Swapping residues in an antibody against a ferredoxin oxidoreductase subunit

The target is the delta subunit of a bacterial 2-oxoglutarate ferredoxin oxidoreductase, or possibly one domain of it.

Target sequence: MAKMTVLFERCKGCGLCTTACPKHIVAISKEKRNKKGYFTAACTDDAACIGCAMCAMMCPDCAITVEK

Starting antibody Fv, numbered sequentially along each chain: VH: EVQLVESGGVLVKPGGSLKLSCAASGFTFSSYFMSWVRQTPEKRLEWVATITDDGENTYYTDDVKGRFTVSRDNARNNLFLQMSHLRSEDTGIYYCSRIARYLYFDFWGRGTTLTVSS VL: DIQMTQSPTSLSVSVGETVTITCRISENVYKVLAWYQQKEGKSPQLLVYAADRLQDGVPSRFSGSGSGTQYSLKINSLQSEDFGNYYCQHFRNGYFTFGGGTKVEIK

This is the structural model for those sequences.
Amino acid sequence: MAKMTVLFERCKGCGLCTTACPKHIVAISKEKRNKKGYFTAACTDDAACIGCAMCAMMCPDCAITVEK
Amino acid sequence: EVQLVESGGVLVKPGGSLKLSCAASGFTFSSYFMSWVRQTPEKRLEWVATITDDGENTYYTDDVKGRFTVSRDNARNNLFLQMSHLRSEDTGIYYCSRIARYLYFDFWGRGTTLTVSS
Amino acid sequence: DIQMTQSPTSLSVSVGETVTITCRISENVYKVLAWYQQKEGKSPQLLVYAADRLQDGVPSRFSGSGSGTQYSLKINSLQSEDFGNYYCQHFRNGYFTFGGGTKVEIK
Repeated sequence: MAKMTVLFERCKGCGLCTTACPKHIVAISKEKRNKKGYFTAACTDDAACIGCAMCAMMCPDCAITVEK
Repeated sequence: EVQLVESGGVLVKPGGSLKLSCAASGFTFSSYFMSWVRQTPEKRLEWVATITDDGENTYYTDDVKGRFTVSRDNARNNLFLQMSHLRSEDTGIYYCSRIARYLYFDFWGRGTTLTVSS
Repeated sequence: DIQMTQSPTSLSVSVGETVTITCRISENVYKVLAWYQQKEGKSPQLLVYAADRLQDGVPSRFSGSGSGTQYSLKINSLQSEDFGNYYCQHFRNGYFTFGGGTKVEIK
């Protein structure tokens, strides 16, 4: 079961990962800010994740993990 | 240091099949996404296919879906492109390329030439 | 599909001139853009990644810039070894797209 997870306190909300996802299921969440004040990336549909890790490869902050 | 050596390009008739190979050395092959990129006779570059580091996900440009299959052998450091139903538009130089972070091609092989002609 | 327009299609220039090549994209690409050089008879080589970061070993006379929908590659004081073809490249939504190329040739 594939899943991408954002490390909440590491993400700086740059949005690069949202452009990388071939399933269009990564977005910047506006629900809450981390300790540094950033809204962070999140998966919008866990069931659609295919585990390709393109989001993680795009992240300049190494804030995304992908498990398969 | 990093070496990518493609092979298998030949003259093939339309409708034919062919498998290209790429031998990788000088880096931890199994840690990198890999791609095939082709160059047309008009010198245009066209991305063909990508495979993830563990080989579990593959991606293809629309033009080749259903005809081409990218695969890898991480134990032997090889990347492959199996092609079928070849068309004259598939003619070109095929490059094996390594994908770095930010999803760009940081190393390219020397290329192998495929000609599809009657 | 994202449309990429690379301009000019060709340049005829002398050694020592400054060259600017432009890549325009139909959507914001958030600096997810690379530049490649291909010399005659050789494979492409990466020059710039992430719009403005120079690959190791690339001379400092090369620089990338831009944001949003417009990006440029600049060659200050062009050298004889810089003649060849230049391509921009973008990645989005699982797809890689190349610009049409710019031939830089001796005047």

Every structure and outcome here is computed, with a predicted interface score standing in for an assay.

Q: What do L:p.Val29Ile and L:p.Asn93Tyr do together? (L: and H: mark the antibody's light and heavy chains; unprefixed residues are the target's.) L:Val29 in CDR-L1 has no stable target contact. L:Asn93 in CDR-L3 touches His24 and forms a backbone-to-backbone hydrogen bond with Thr19.

A: Predicted affinity is higher, and this mutant becomes the parent sequence. L:Tyr93 keeps both interactions and also rests against Thr19, while L:Ile29 makes no lasting contact. The ring's extra coverage may explain the gain, though neither swap is tested alone.

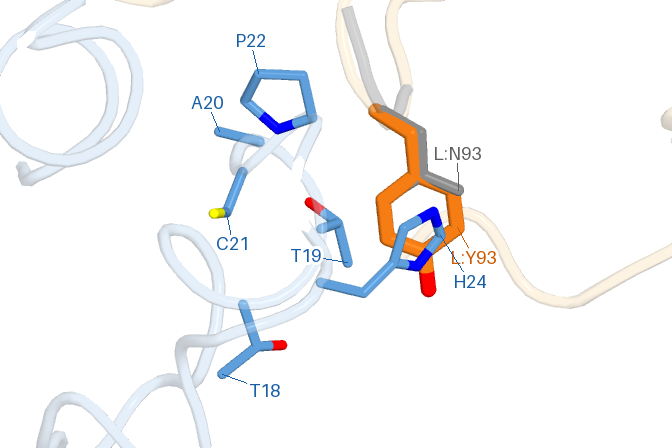
L:p.Asn93Tyr near Thr19 and His24, with the old side chain gray, the new one orange and target residues blue. Throughout, dashed lines are the polar contacts of just the one model drawn; the text counts only contacts that most of the models share.

Q: What about H:p.Asn57Val, where the CDR-H2 asparagine lies against Cys52?

A: Predicted binding is essentially unchanged, so the parent sequence stays. Valine also touches Cys52, apparently an even trade.

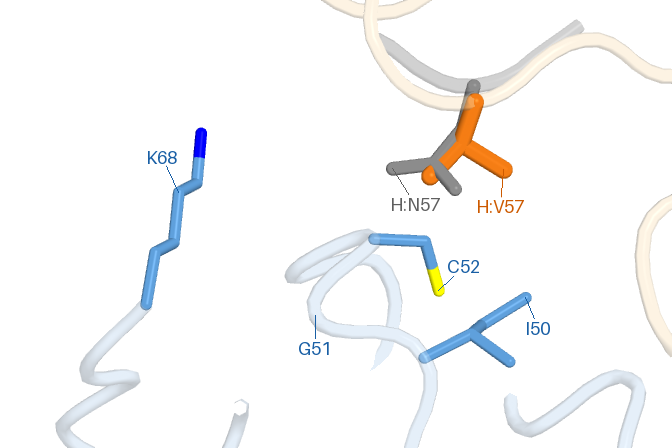
H:p.Asn57Val near Ile50 and Cys52.

Q: H:Leu103 in CDR-H3 contacts Met57 and Met58. How does H:p.Leu103Phe fare?

A: The swap is expected to enhance affinity and is kept. Phenylalanine holds both methionines and reaches Met54 too. Their flexible, nonpolar side chains probably fit well around the broader ring.

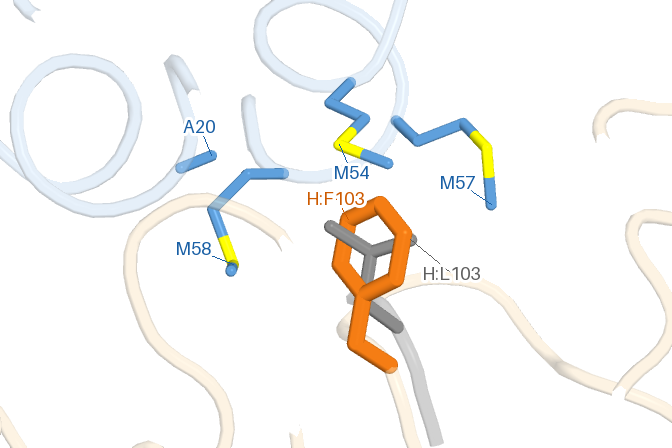
H:p.Leu103Phe with Met54, Met57 and Met58.

Q: Next door, H:Tyr102 sits against Met58 and Pro60. What follows from H:p.Tyr102Phe?

A: Predicted binding is stronger, and the swap joins the parent sequence. The ring keeps its partners, and the backbone hydrogen-bonds to that of Met57. Elsewhere, H:Arg101 gains contact with Met57 and H:Asn57 loosens from Cys52. Shedding the hydroxyl may suit this nonpolar patch.

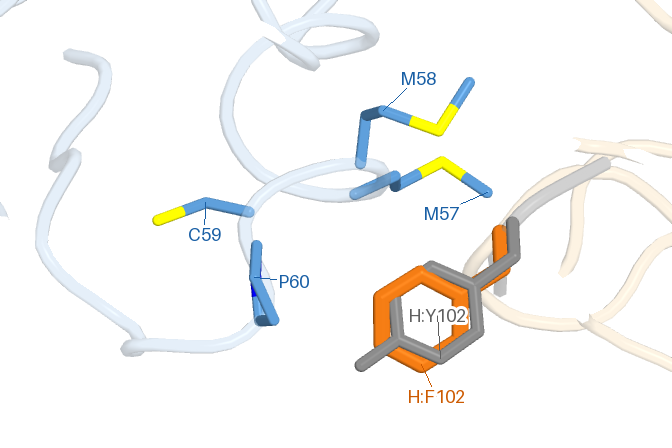
H:p.Tyr102Phe with Met57, Met58 and Pro60.

Q: How does CDR-L3 respond to L:p.Phe91Leu plus L:p.Tyr93Arg? L:Phe91 contacts Ala20 and Met58, and L:Tyr93 covers Thr19 and His24.

A: This mutant is far inferior by the score and is dropped. The antibody cannot be placed reliably, so there are no contacts to interpret. Losing both rings is a plausible cause.

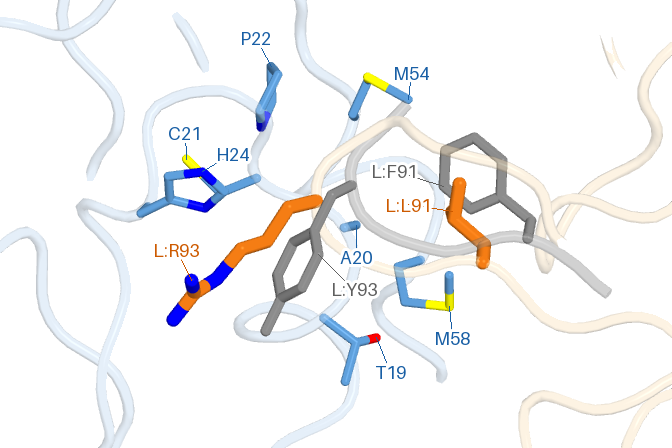
L:p.Phe91Leu and L:p.Tyr93Arg near Thr19, Ala20, His24 and Met58.

Q: What happens with H:p.Asp54Phe and L:p.Gly94Pro? H:Asp54 in CDR-H2 forms a salt bridge with Lys68, and L:Gly94 in CDR-L3 grazes Ala20 and Met54.

A: Predicted affinity is much lower, and neither swap is kept. The modelled binding position is too uncertain to read. Phenylalanine cannot form the salt bridge and proline restricts the backbone, so either could be responsible.

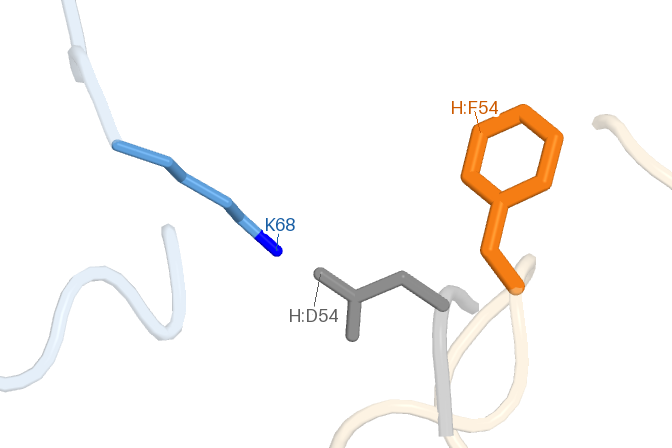
H:p.Asp54Phe with Lys68.

Q: H:Arg101 in CDR-H3 leans on Met57 and hydrogen-bonds to the Cys59 backbone. What does H:p.Arg101Trp bring?

A: It is expected to reduce affinity, so arginine stays. Tryptophan retains the Met57 contact and L:Phe91 picks up Met54, but the Cys59 bond disappears. Bulk seems a poor substitute for arginine's long-reaching hydrogen-bond donor.

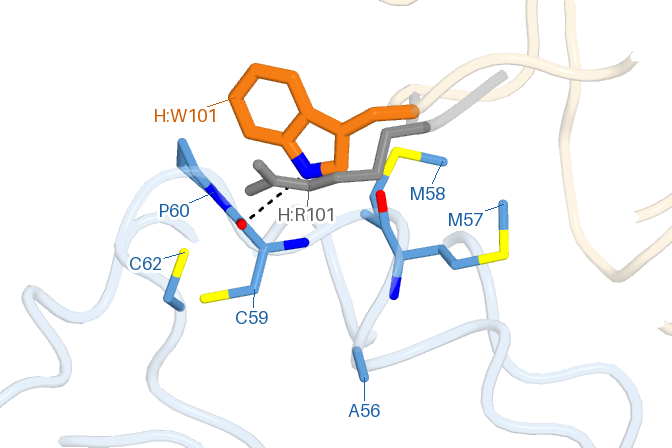
H:p.Arg101Trp near Met57, Cys59 and Pro60.

Q: And H:p.Phe33Val, where the CDR-H1 ring meets Met54 and Met57?

A: Predicted binding is weaker, and the mutant is set aside. Valine touches only Met57 and is probably too short to cover both methionines. New contacts from H:Thr52 to Cys52 and from L:Phe91 to Met54 do not compensate.

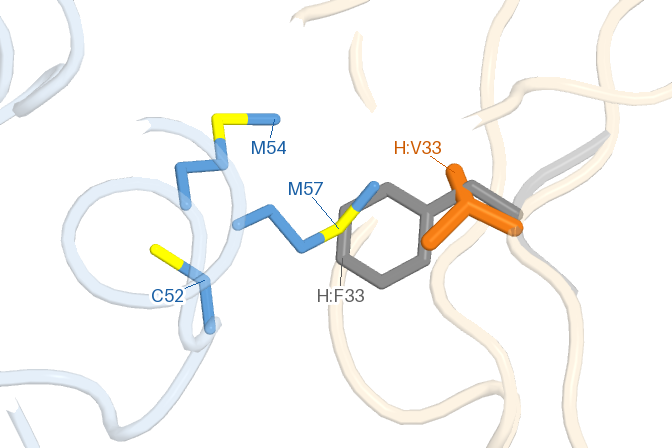
H:p.Phe33Val with Met54 and Met57.

Q: What if L:p.Phe91Leu is paired with L:p.Gly94Thr? L:Phe91 rests on Ala20 and Met58, while L:Gly94 just brushes Ala20 and Met54.

A: The pair is expected to reduce affinity sharply and is discarded. Leucine only skims Met54 and Met58, and H:Tyr59 loses Met54, although threonine reaches Pro22 and L:Tyr93 hydrogen-bonds to His24. Poorer methionine coverage is a likely cause. Both L:Leu91 mutants fare badly, but each carries another swap.

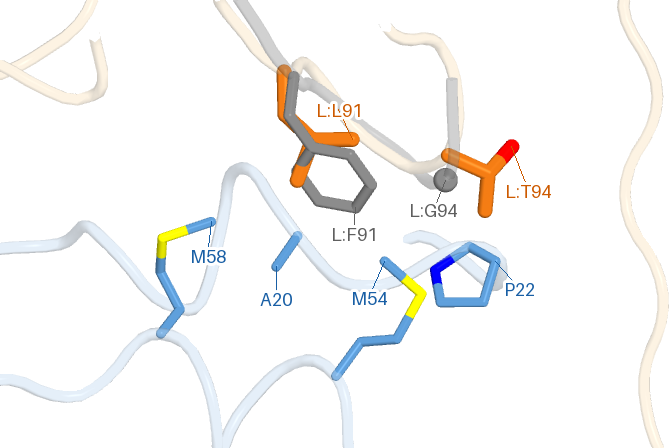
L:p.Phe91Leu and L:p.Gly94Thr near Ala20, Pro22, Met54 and Met58.

Q: H:Ile99 in CDR-H3 makes glancing contact with Met57. What is the effect of H:p.Ile99Asn?

A: Predicted binding is far weaker, so isoleucine remains. Asparagine has no stable target contact. H:Asn57 regains Cys52, but H:Arg101 loses Met57 and H:Phe102 loses its backbone bond to it. Isoleucine may therefore support the loop's shape.

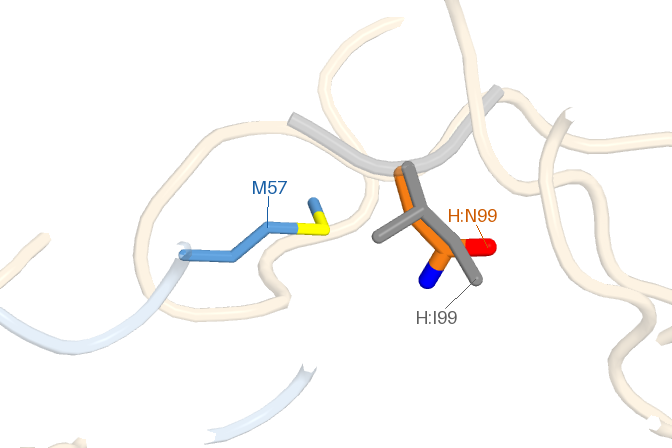
H:p.Ile99Asn with Met57.

Q: How do H:p.Arg101Glu and H:p.Phe102Tyr combine? H:Arg101 engages Met57 and the Cys59 backbone, while H:Phe102 contacts Met58 and Pro60 and bonds to the Met57 backbone.

A: The result is inferior by the score and goes no further. Glutamate hardly reaches Met57 and cannot donate the bond to Cys59, a likely cost. Tyrosine keeps all of phenylalanine's interactions, so contacts do not explain the earlier preference for phenylalanine.

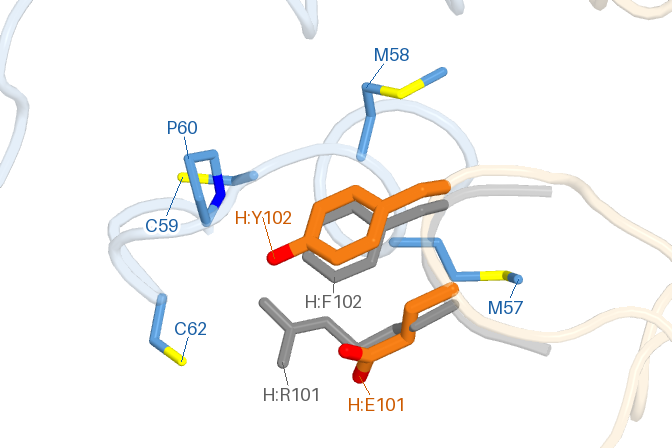
H:p.Arg101Glu and H:p.Phe102Tyr near Met57, Met58, Cys59 and Pro60.

Q: What comes of H:p.Asn57His with L:p.Gly94Ala? H:Asn57 now only brushes Ile50 and Cys52, as L:Gly94 does Ala20 and Met54.

A: Predicted affinity is higher, and both swaps enter the parent sequence. Histidine settles against Ile50 and Cys52 and hydrogen-bonds to the Ile50 backbone. Alanine's methyl meets Met54, while H:Arg101 slips off Met57. Either swap may help by filling a loosely occupied spot.

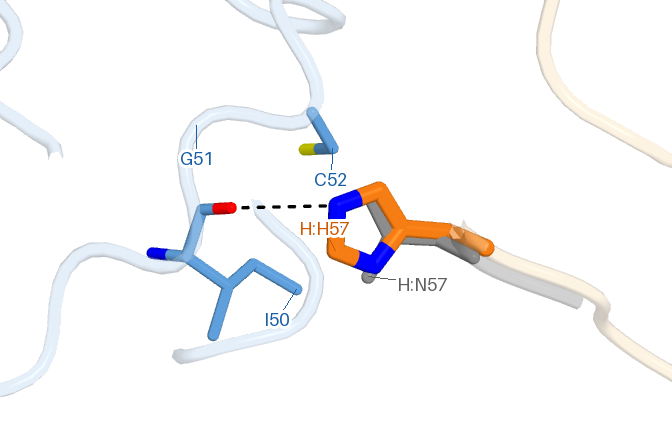
H:p.Asn57His with Ile50, Gly51 and Cys52.

Q: Where do H:p.Ile99Lys and L:p.Ala94Asp lead? H:Ile99 lies at the edge of Met57, and L:Ala94 contacts Met54.

A: Predicted affinity is far lower, and the parent sequence stands. Lysine merely grazes Met54, and aspartate trades Met54 for faint contact with Pro22. Charges beside this nonpolar surface are probably costly, though the two effects cannot be separated.

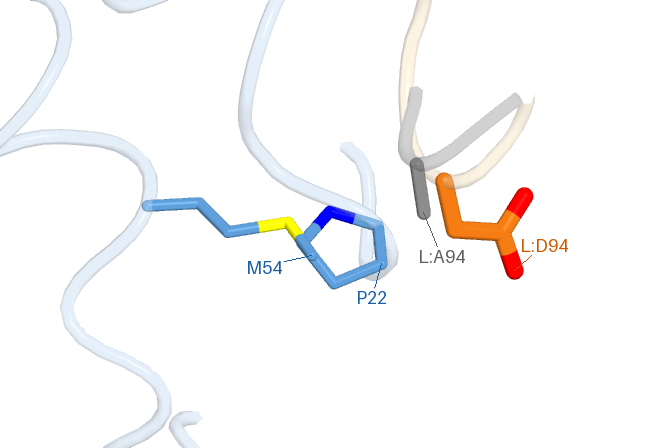
L:p.Ala94Asp with Pro22 and Met54.

Q: What about H:p.Ile99Gln alone, again replacing the isoleucine that skims Met57?

A: The mutant is greatly inferior by the score and is not kept. Glutamine finds no lasting target contact. Like the asparagine result, this suggests a need for hydrophobic support within the antibody.

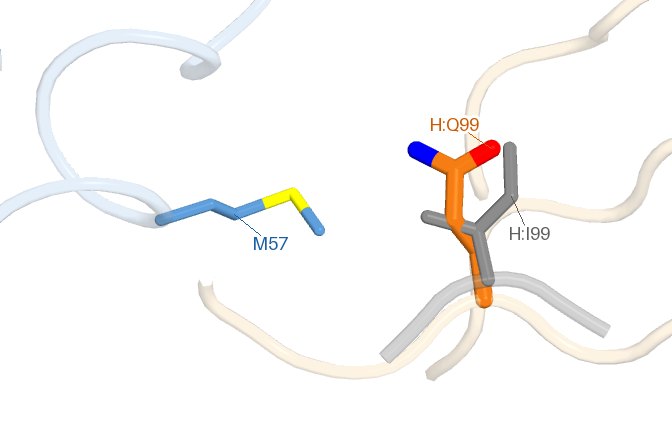
H:p.Ile99Gln with Met57.

Q: L:Tyr93 lies against Thr19 and His24 and bonds to the Thr19 backbone. What does L:p.Tyr93Phe change?

A: Predicted affinity is about the same, and tyrosine is retained. Phenylalanine reproduces these interactions, so the hydroxyl appears dispensable.

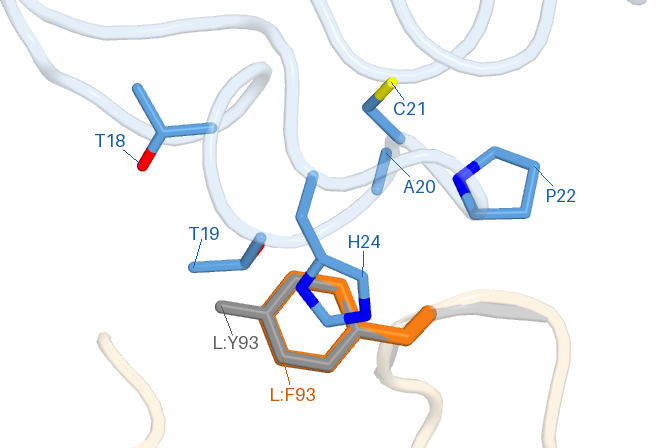
L:p.Tyr93Phe near Thr19 and His24.

Q: How do H:p.His57Val and L:p.Phe91Met fare? H:His57 contacts Ile50 and Cys52 and bonds to the Ile50 backbone, while L:Phe91 touches Ala20 and Met58.

A: Predicted binding is weaker, leaving the parent sequence in place. Valine keeps only Cys52, and methionine holds Ala20 but exchanges Met58 for Met54. Either the lost hydrogen bond or the lost ring could account for the decline.

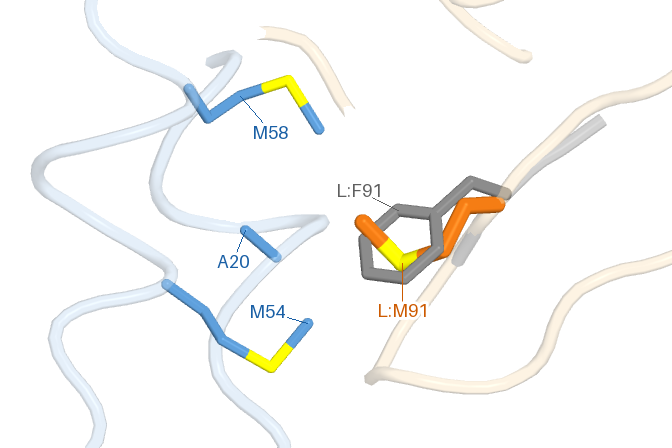
L:p.Phe91Met with Ala20, Met54 and Met58.

The best design overall carries H:p.Asn57His, H:p.Tyr102Phe, H:p.Leu103Phe, L:p.Val29Ile, L:p.Asn93Tyr and L:p.Gly94Ala. It is far superior to the start by the score, and its interface is predicted with confidence.

Final sequence: VH: EVQLVESGGVLVKPGGSLKLSCAASGFTFSSYFMSWVRQTPEKRLEWVATITDDGEHTYYTDDVKGRFTVSRDNARNNLFLQMSHLRSEDTGIYYCSRIARFFYFDFWGRGTTLTVSS VL: DIQMTQSPTSLSVSVGETVTITCRISENIYKVLAWYQQKEGKSPQLLVYAADRLQDGVPSRFSGSGSGTQYSLKINSLQSEDFGNYYCQHFRYAYFTFGGGTKVEIK

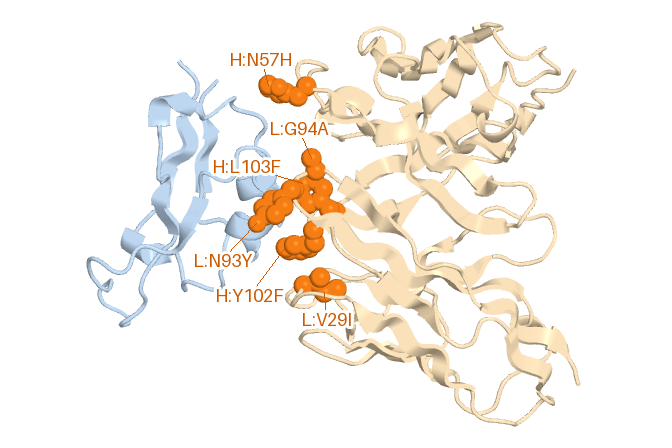
The final complex, with the target pale blue, the antibody pale orange and side chains that differ from the start as orange spheres.

The predictions favor aromatic coverage of the target's helical Met54, Met57 and Met58, supplied by phenylalanines at H:33, H:102, H:103 and, on less direct evidence, L:91. Tyrosine or phenylalanine suits L:93 against Thr19 and His24. Around these rings, the favored design has side chains that hydrogen-bond to the target's backbone, H:Arg101 to Cys59 and H:His57 to Ile50, and keeps H:Asp54 paired with Lys68. It also has a small alanine at L:94 and a hydrophobic isoleucine at H:99, although the support for H:His57, H:Asp54 and L:Ala94 comes from paired swaps.

The predictions argue against shrinking the rings on the methionines, giving up the Cys59 hydrogen bond or placing polar residues at H:99. More tentatively, they disfavor proline, threonine or aspartate at L:94.